Fitting a small binder to an AraC family regulator

How can a small protein grip a surface that is part greasy and part polar? This site, on an AraC family transcriptional regulator from a Betaproteobacteria bacterium, mixes aromatic rings and prolines with acidic side chains and exposed backbone. A binder has to cover the nonpolar patches without leaving buried polar groups short of partners. All structures here are modeled, and every verdict on binding is a prediction drawn from a computed interface, with nothing measured.

The target sequence is: MSAITIETVHVKERPILCIRHIGPYQGIGLAFTALEDELAQLGIKAEAMLALYHDNPAVTPQASLRSDAAAQVCENHHIATQRLTADRIAAGRFARWIHKGPYSGLHTTWQAGYQAMHQLGLQSKGICYEEYLNDPCHTAPEDLMTAIYQQIE

The starting binder, 68 residues long, is: SRRLSLLKLTRGGAMPIGFSPEDRKIFAEFFRVLAEEEDLERAEALMRRIRSERLREHAESFLELASQ

Predicted structure:
């Protein structure tokens, strides 16, 4: 419904600490809760909070979907915990667009973005993820801002 | 229903960062009940137990989606 503006951006490598979520993507909040607790315990500051999505829900069973709750960090860490993994989002070119509003509306904005990418002749490759631009603890649902990234070829 | 199917397809589930541990537990159960059990009445009851007004507002947006 809403017009989607696709911005093509070069994104530098993003070092992350992440916790894997297996199951319906809507359940990723439990992984974010665990991530927040682990970072606080370790005294590690997140520069950004991200969700990485590794499987297509149209072709992968809900119980098997893989996603990561992730925190971008400013330095590499050798983390030996049961839950935290140190990883990185490789530098690359991404289509980027913005969702304004409740997280419950994200699916619609993802679909609108892929339609806009198709109209622009941009092809998806590699990874996709969300970046939460403001804090849900201090932001009303209608004022939430989420950036959506899809790696392109 | 179509609305409940859309809820299951929604990416980027709620991120409960910064809320109390107690509220985060209630919210996690709210989302499970709403998305997996599709029990709107019980989900609404859980939402009313959340102490943070802000988190209740976020929860309400999901409940409204599932109810339409």
């Amino acid at each position: 419904m809403s017009a989607i503006t696709i911005e093509t951006v070069h994104v530098k490598e993003r070092p992350i600490l992440c916790i894997r979520h297996i199951g319906p993507y809507q359940g990723i909040g439990l992984a974010f809760t665990a991530l927040e607790d682990e970072l606080a315990q370790l005294g590690i500051k997140a520069e950004a909070m991200l969700a990485l999505y590794h499987d297509n829900p149209a072709v992968t069973p809900q119980a098997s979907l893989r996603s990561d709750a992730a925190a971008q960090v400013c330095e590499n860490h050798h983390i030996a915990t049961q839950r935290l993994t140190a990883d990185r989002i490789a530098a690359g070119r991404f289509a980027r667009w913005i969702h304004k509003g409740p997280y419950s509306g994200l699916h619609t904005t993802w679909q609108a973005g892929y339609q806009a990418m198709h109209q622009l002749g941009l092809q998806s490759k590699g990874i996709c993820y969300e970046e939460y631009l403001n804090d849900p603890c201090h932001t009303a649902p209608e004022d939430l801002m989420t950036a959506i990234y899809q790696q392109i070829e | 229903s179509r609305r409940l199917s859309l809820l299951k397809l929604t990416r980027g589930g709620a991120m409960p960062i910064g809320f109390s541990p107690e509220d985060r537990k209630i919210f996690a159960e709210f989302f499970r009940v709403l998305a997996e059990e599709e029990d709107l009445e019980r989900a609404e009851a859980l939402m009313r137990r959340i102490r943070s007004e802000r988190l209740r507002e976020h929860a309400e947006s999901f409940l409204e989606l599932a109810s339409q």

The binder meets the target through its first, second and fourth helices and the long loop after the first. Each design makes one or two swaps in the best design so far and is compared with it.

What happens with F62->A, in the binder's fourth helix? The swap is predicted to be damaging. The phenylalanine rests against target Y103 and S104, and with alanine no reliable binding arrangement emerges. A methyl group probably cannot cover the surface that the ring does.

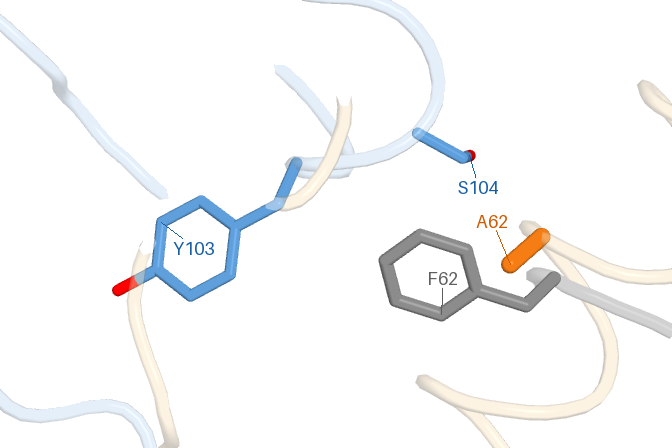
F62->A beside target Y103 and S104, with the old side chain in gray, the new one in orange and target residues in blue. These views use one predicted model apiece and draw its polar contacts as dashes; the discussion ignores those that don't recur across predictions.

How does the binder take F31->E + L65->F, in the second and fourth helices? The pair is predicted to be tolerated, ranking about level. Glutamate only grazes target Q26, which F31 lies against, while binder A35 picks up a contact there. F65 touches target S104 just as leucine does. With nothing gained overall, the starting design stays.

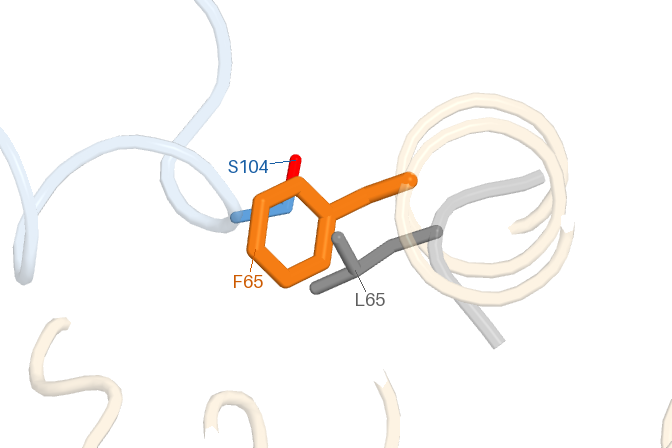
L65->F next to target S104.

What about F19->L + H58->R, in the loop and fourth helix? This design ranks far lower and has no dependable placement. F19 lies against target P136 and C137. H58 hydrogen-bonds to the backbone of target P136 and T139 while nestling against P136, P141 and L144. Leucine lacks a flat face and arginine is much longer than histidine, so either could upset this proline-rich patch.

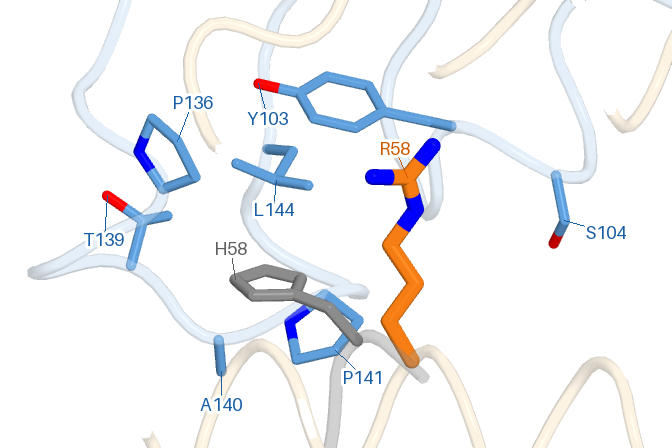
H58->R overlaid on the earlier design's pose, with target residues including P136, T139, P141 and L144.

Where does R11->H + R54->Y, in the loop and fourth helix, lead? It is predicted to diminish binding sharply, leaving the binder's position uncertain. R11 lies against target Y53 and W110, and R54 runs along target C137, T139 and A140. Short, stiff rings may be unable to follow the paths of these flexible chains, though the two effects cannot be separated.

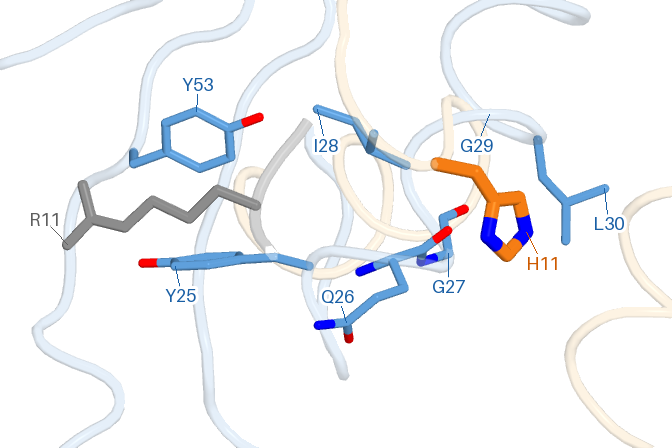
R11->H overlaid on the earlier design's pose, near target Y25, Q26 and Y53.

How does I17->R + F62->W fare? It is a better predicted binder and becomes the best design so far. In the loop, R17 keeps isoleucine's contacts with target E36 and M49 but gives up F32, and neighboring binder P16 moves from target G29 to P136. W62 sits on target Y103 and S104 as before. A broader ring could cover them more fully, and a positive charge could suit E36, but neither swap can be credited alone.

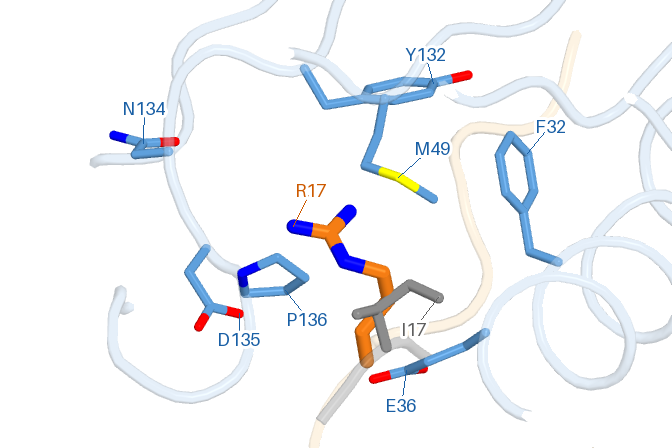
I17->R among target residues including F32, E36, M49 and D135.

What comes of S5->E + T10->G, in the first helix and the loop? The combination is computed to be favorable and is carried forward. Position 5 has no lasting contact with either side chain. T10 leans on target H107, whereas glycine just brushes target Y25 and Q26. Backbone hydrogen bonds from binder L7 to target Q26 and binder K8 to target Q62 also disappear, so the contacts do not explain the gain. Glycine may let the loop bend more comfortably.

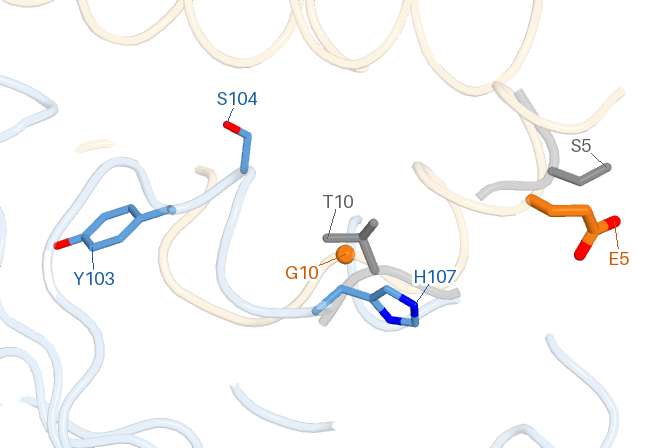
T10->G and S5->E, with target Y103, S104 and H107.

Next, what do G13->D + A28->M do, in the loop and second helix? The design ranks lower and is set aside. M28 reaches target L30, which alanine does not steadily touch at this stage. D13, like glycine, only skims target I28 and F32. Binder G12 gains a backbone hydrogen bond to target E130, while binder L9 loses contact with target H107.

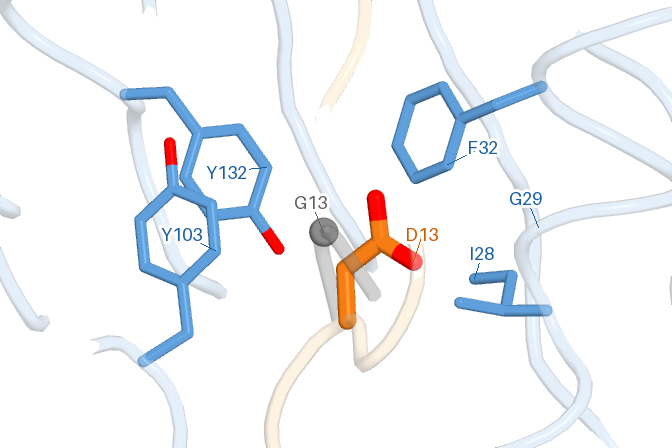
G13->D near target I28, G29, F32, Y103 and Y132.

And G13->D by itself? It too is predicted to be damaging, so glycine stays. The aspartate now touches target Q26 and forms a backbone hydrogen bond with target G29. New contacts need not mean a better interface: a carboxylate near the target's nonpolar I28 and F32 probably sheds water at a cost. This swap could account for the previous result as well.

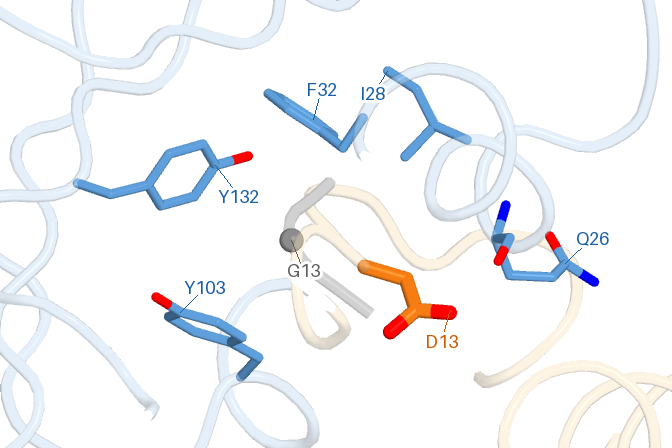
G13->D with target Q26, I28, F32, Y103 and Y132.

What is the effect of K8->L + H58->Y, in the first and fourth helices? The result is a much poorer predicted binder, with no settled fit. K8 hardly meets target Q26 and Q62, whereas H58 both packs and hydrogen-bonds around target P136 and T139. That makes position 58 the likelier cause, since tyrosine is larger and puts its polar group in a different place.

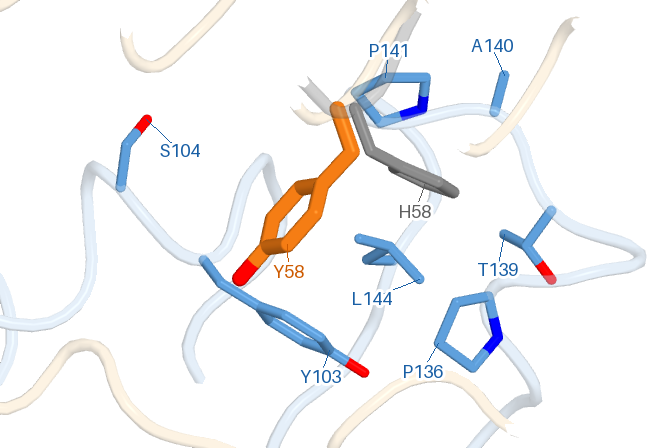
H58->Y overlaid on the earlier design's pose, with target residues including P136, T139, P141 and L144.

How do A28->M + L65->Y work out, in the second and fourth helices? They are predicted to boost binding, and both are kept. M28 spans the gap to target G29 and L30, a suitable spot for a flexible nonpolar chain, while Y65 retains the contact with target S104. Binder K8 engages target Q62 and binder R11 adds target C128, although binder L9 leaves target H107. Either swap may contribute, and the result supports the idea that M28 was not the trouble when paired with D13.

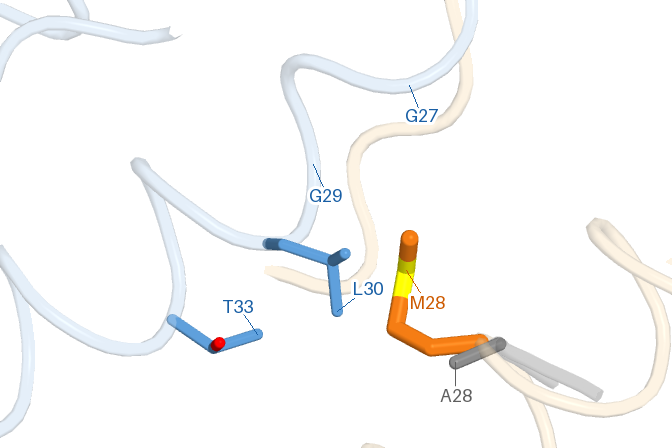
A28->M beside target G27, G29, L30 and T33.

What follows from P16->Y + H58->M? The pair is computed to be strongly unfavorable, and the modeled complex becomes unreliable. P16 touches target T33 and probably stiffens the binder's loop. Methionine could supply some of histidine's packing on target P136, P141 and L144, but not its hydrogen bonds to the target backbone. Both losses are plausible causes.

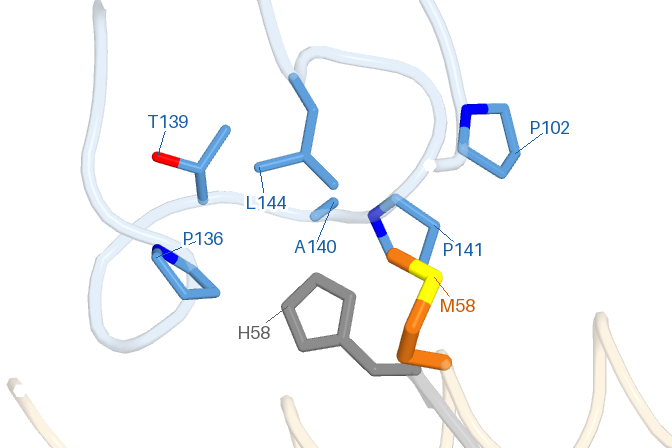
H58->M overlaid on the earlier design's pose, with target P102, P136, T139, A140, P141 and L144.

What does the model make of R17->A + F31->I? It ranks the design far lower and cannot place it with confidence. By now R17 rests on target M49 and P136 and forms a salt bridge with target D135, all probably beyond alanine's reach. Isoleucine also removes the ring that lies against target Q26. The earlier tolerated pair containing F31->E points toward position 17, without proving it.

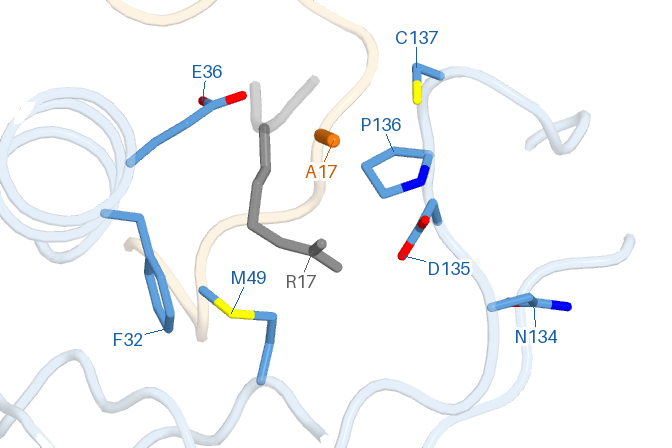
R17->A overlaid on the earlier design's pose, near target F32, M49, D135 and P136.

Then what of R17->M alone? This swap is predicted to be advantageous and gives the new best design so far. Methionine gives up the salt bridge and the contact with target P136, keeps target M49 and regains target F32. Binder R24 also gains a hydrogen bond to the backbone of target T33. A long nonpolar chain between F32 and M49 seems to be worth more than the charge pair.

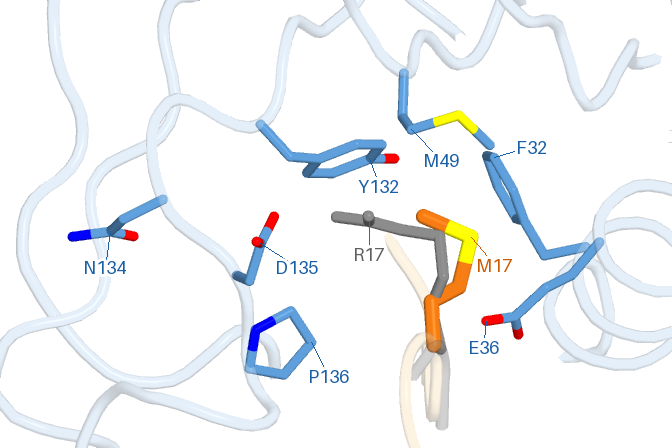
R17->M among target residues including F32, M49, D135 and P136.

How does the loop respond to G12->N + F19->W? Predicted binding falls steeply, and no trustworthy arrangement is found. G12 hydrogen-bonds through its backbone to target Y53, an approach that may leave no room for a side chain. Tryptophan may likewise be too broad for the place F19 occupies on target P136 and C137.

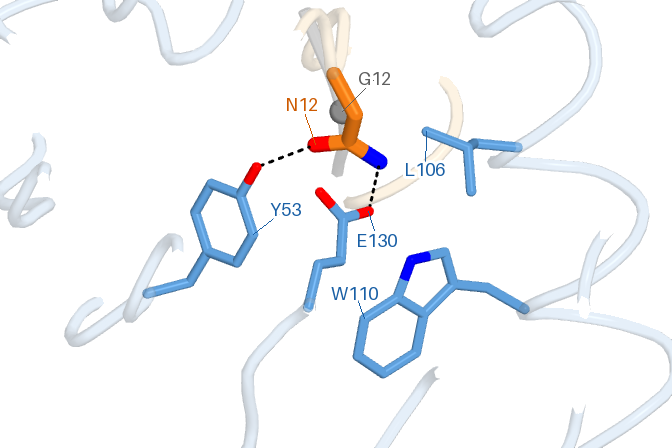
G12->N near target Y53, L106, W110 and E130.

What does the single loop swap G10->Q bring? It is predicted to be severely damaging. Glutamine presses on target H107, which glycine only grazes, but three backbone-to-backbone hydrogen bonds vanish: binder R11 with target H107, and binder A14 with target Q26 and G29. The longer side chain appears to push the loop out of position, which fits the earlier gain when threonine gave way to glycine alongside S5->E.

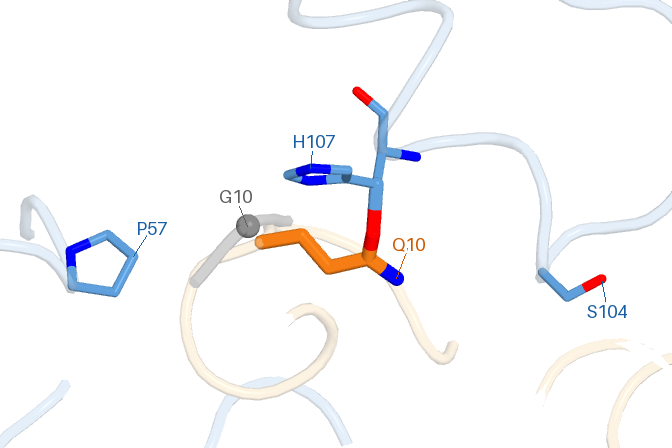
G10->Q with target P57, S104 and H107.

What is the outcome of R11->I + M17->K, both in the loop? The design is a far poorer predicted binder, without a convincing fit. R11 threads among target Y25, Y53, W110 and C128, a reach that short, branched isoleucine is unlikely to match. Lysine returns a charge to the spot by target F32 and M49 where methionine outranks arginine. Either may be responsible.

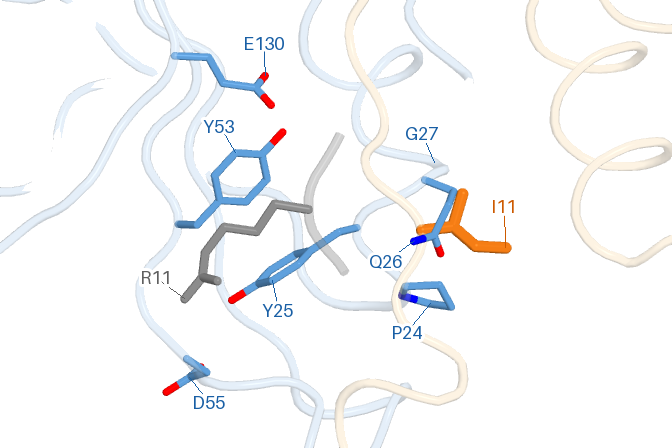
R11->I overlaid on the earlier design's pose, near target residues including Y25, Y53, D55 and E130.

How does R11->K + F19->Y compare? It ranks much lower and is not kept. K11 preserves arginine's contacts and adds a hydrogen bond to target Y114. Y19 stays on target C137 but trades packing on P136 for a hydrogen bond to its backbone. Binder R24 loses its hydrogen bond to target T33, and binder S61 leaves target P141. These modest shifts do not explain so large a drop, though arginine's flat tip may suit the aromatic pocket better than lysine's amine.

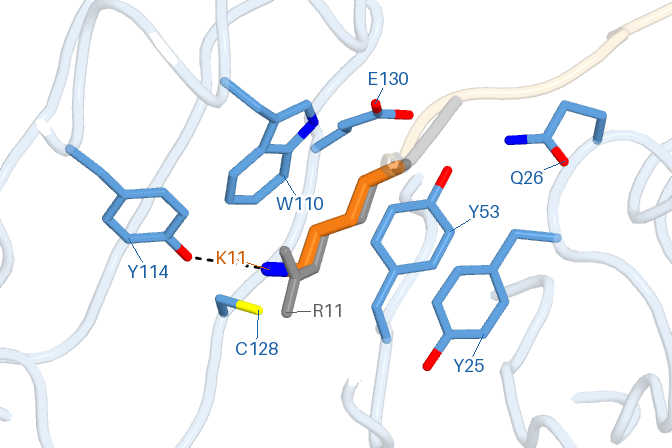
R11->K among target residues including Y25, Y53, W110, Y114 and C128.

The best design overall carries S5->E + T10->G + I17->M + A28->M + F62->W + L65->Y. It ranks far higher than the start, and its predicted interface is confident.

Its sequence is: SRRLELLKLGRGGAMPMGFSPEDRKIFMEFFRVLAEEEDLERAEALMRRIRSERLREHAESWLEYASQ

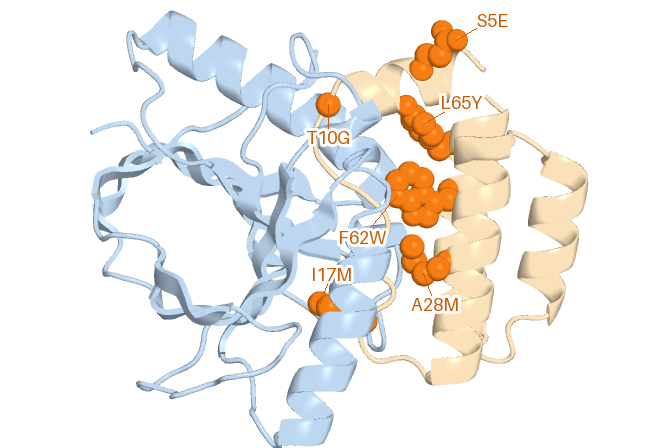
The whole final complex, with the target in pale blue, the binder in pale orange and side chains that differ from the start as orange spheres.

So what does this target want? The predictions favor a binder loop that lies close enough to hydrogen-bond through its backbone to target Q26, G29, E36, Y53 and H107, with glycine at binder positions 10, 12 and 13. From that loop, R11 reaches among target Y25, Y53 and W110, M15 and M17 cover target F32, and F19 lies on target P136 and C137. The second helix offers M28 to target L30 and R24 to the acidic target residues E36 and D37.

On the fourth helix, the predictions favor H58, which both packs and hydrogen-bonds at the target's P136 to L144 stretch, with R54 alongside. They also favor a large aromatic at binder position 62 against target Y103 and S104. Y65 completes this edge, hydrogen-bonding to target H107 in the final model.

The clearest things to avoid in the binder are glutamine at 10, aspartate at 13 and alanine at 62, and methionine is preferred to arginine at 17. Every design that replaces R11, G12, F19 or H58 ranks far lower, although each contains a second swap that may share the blame.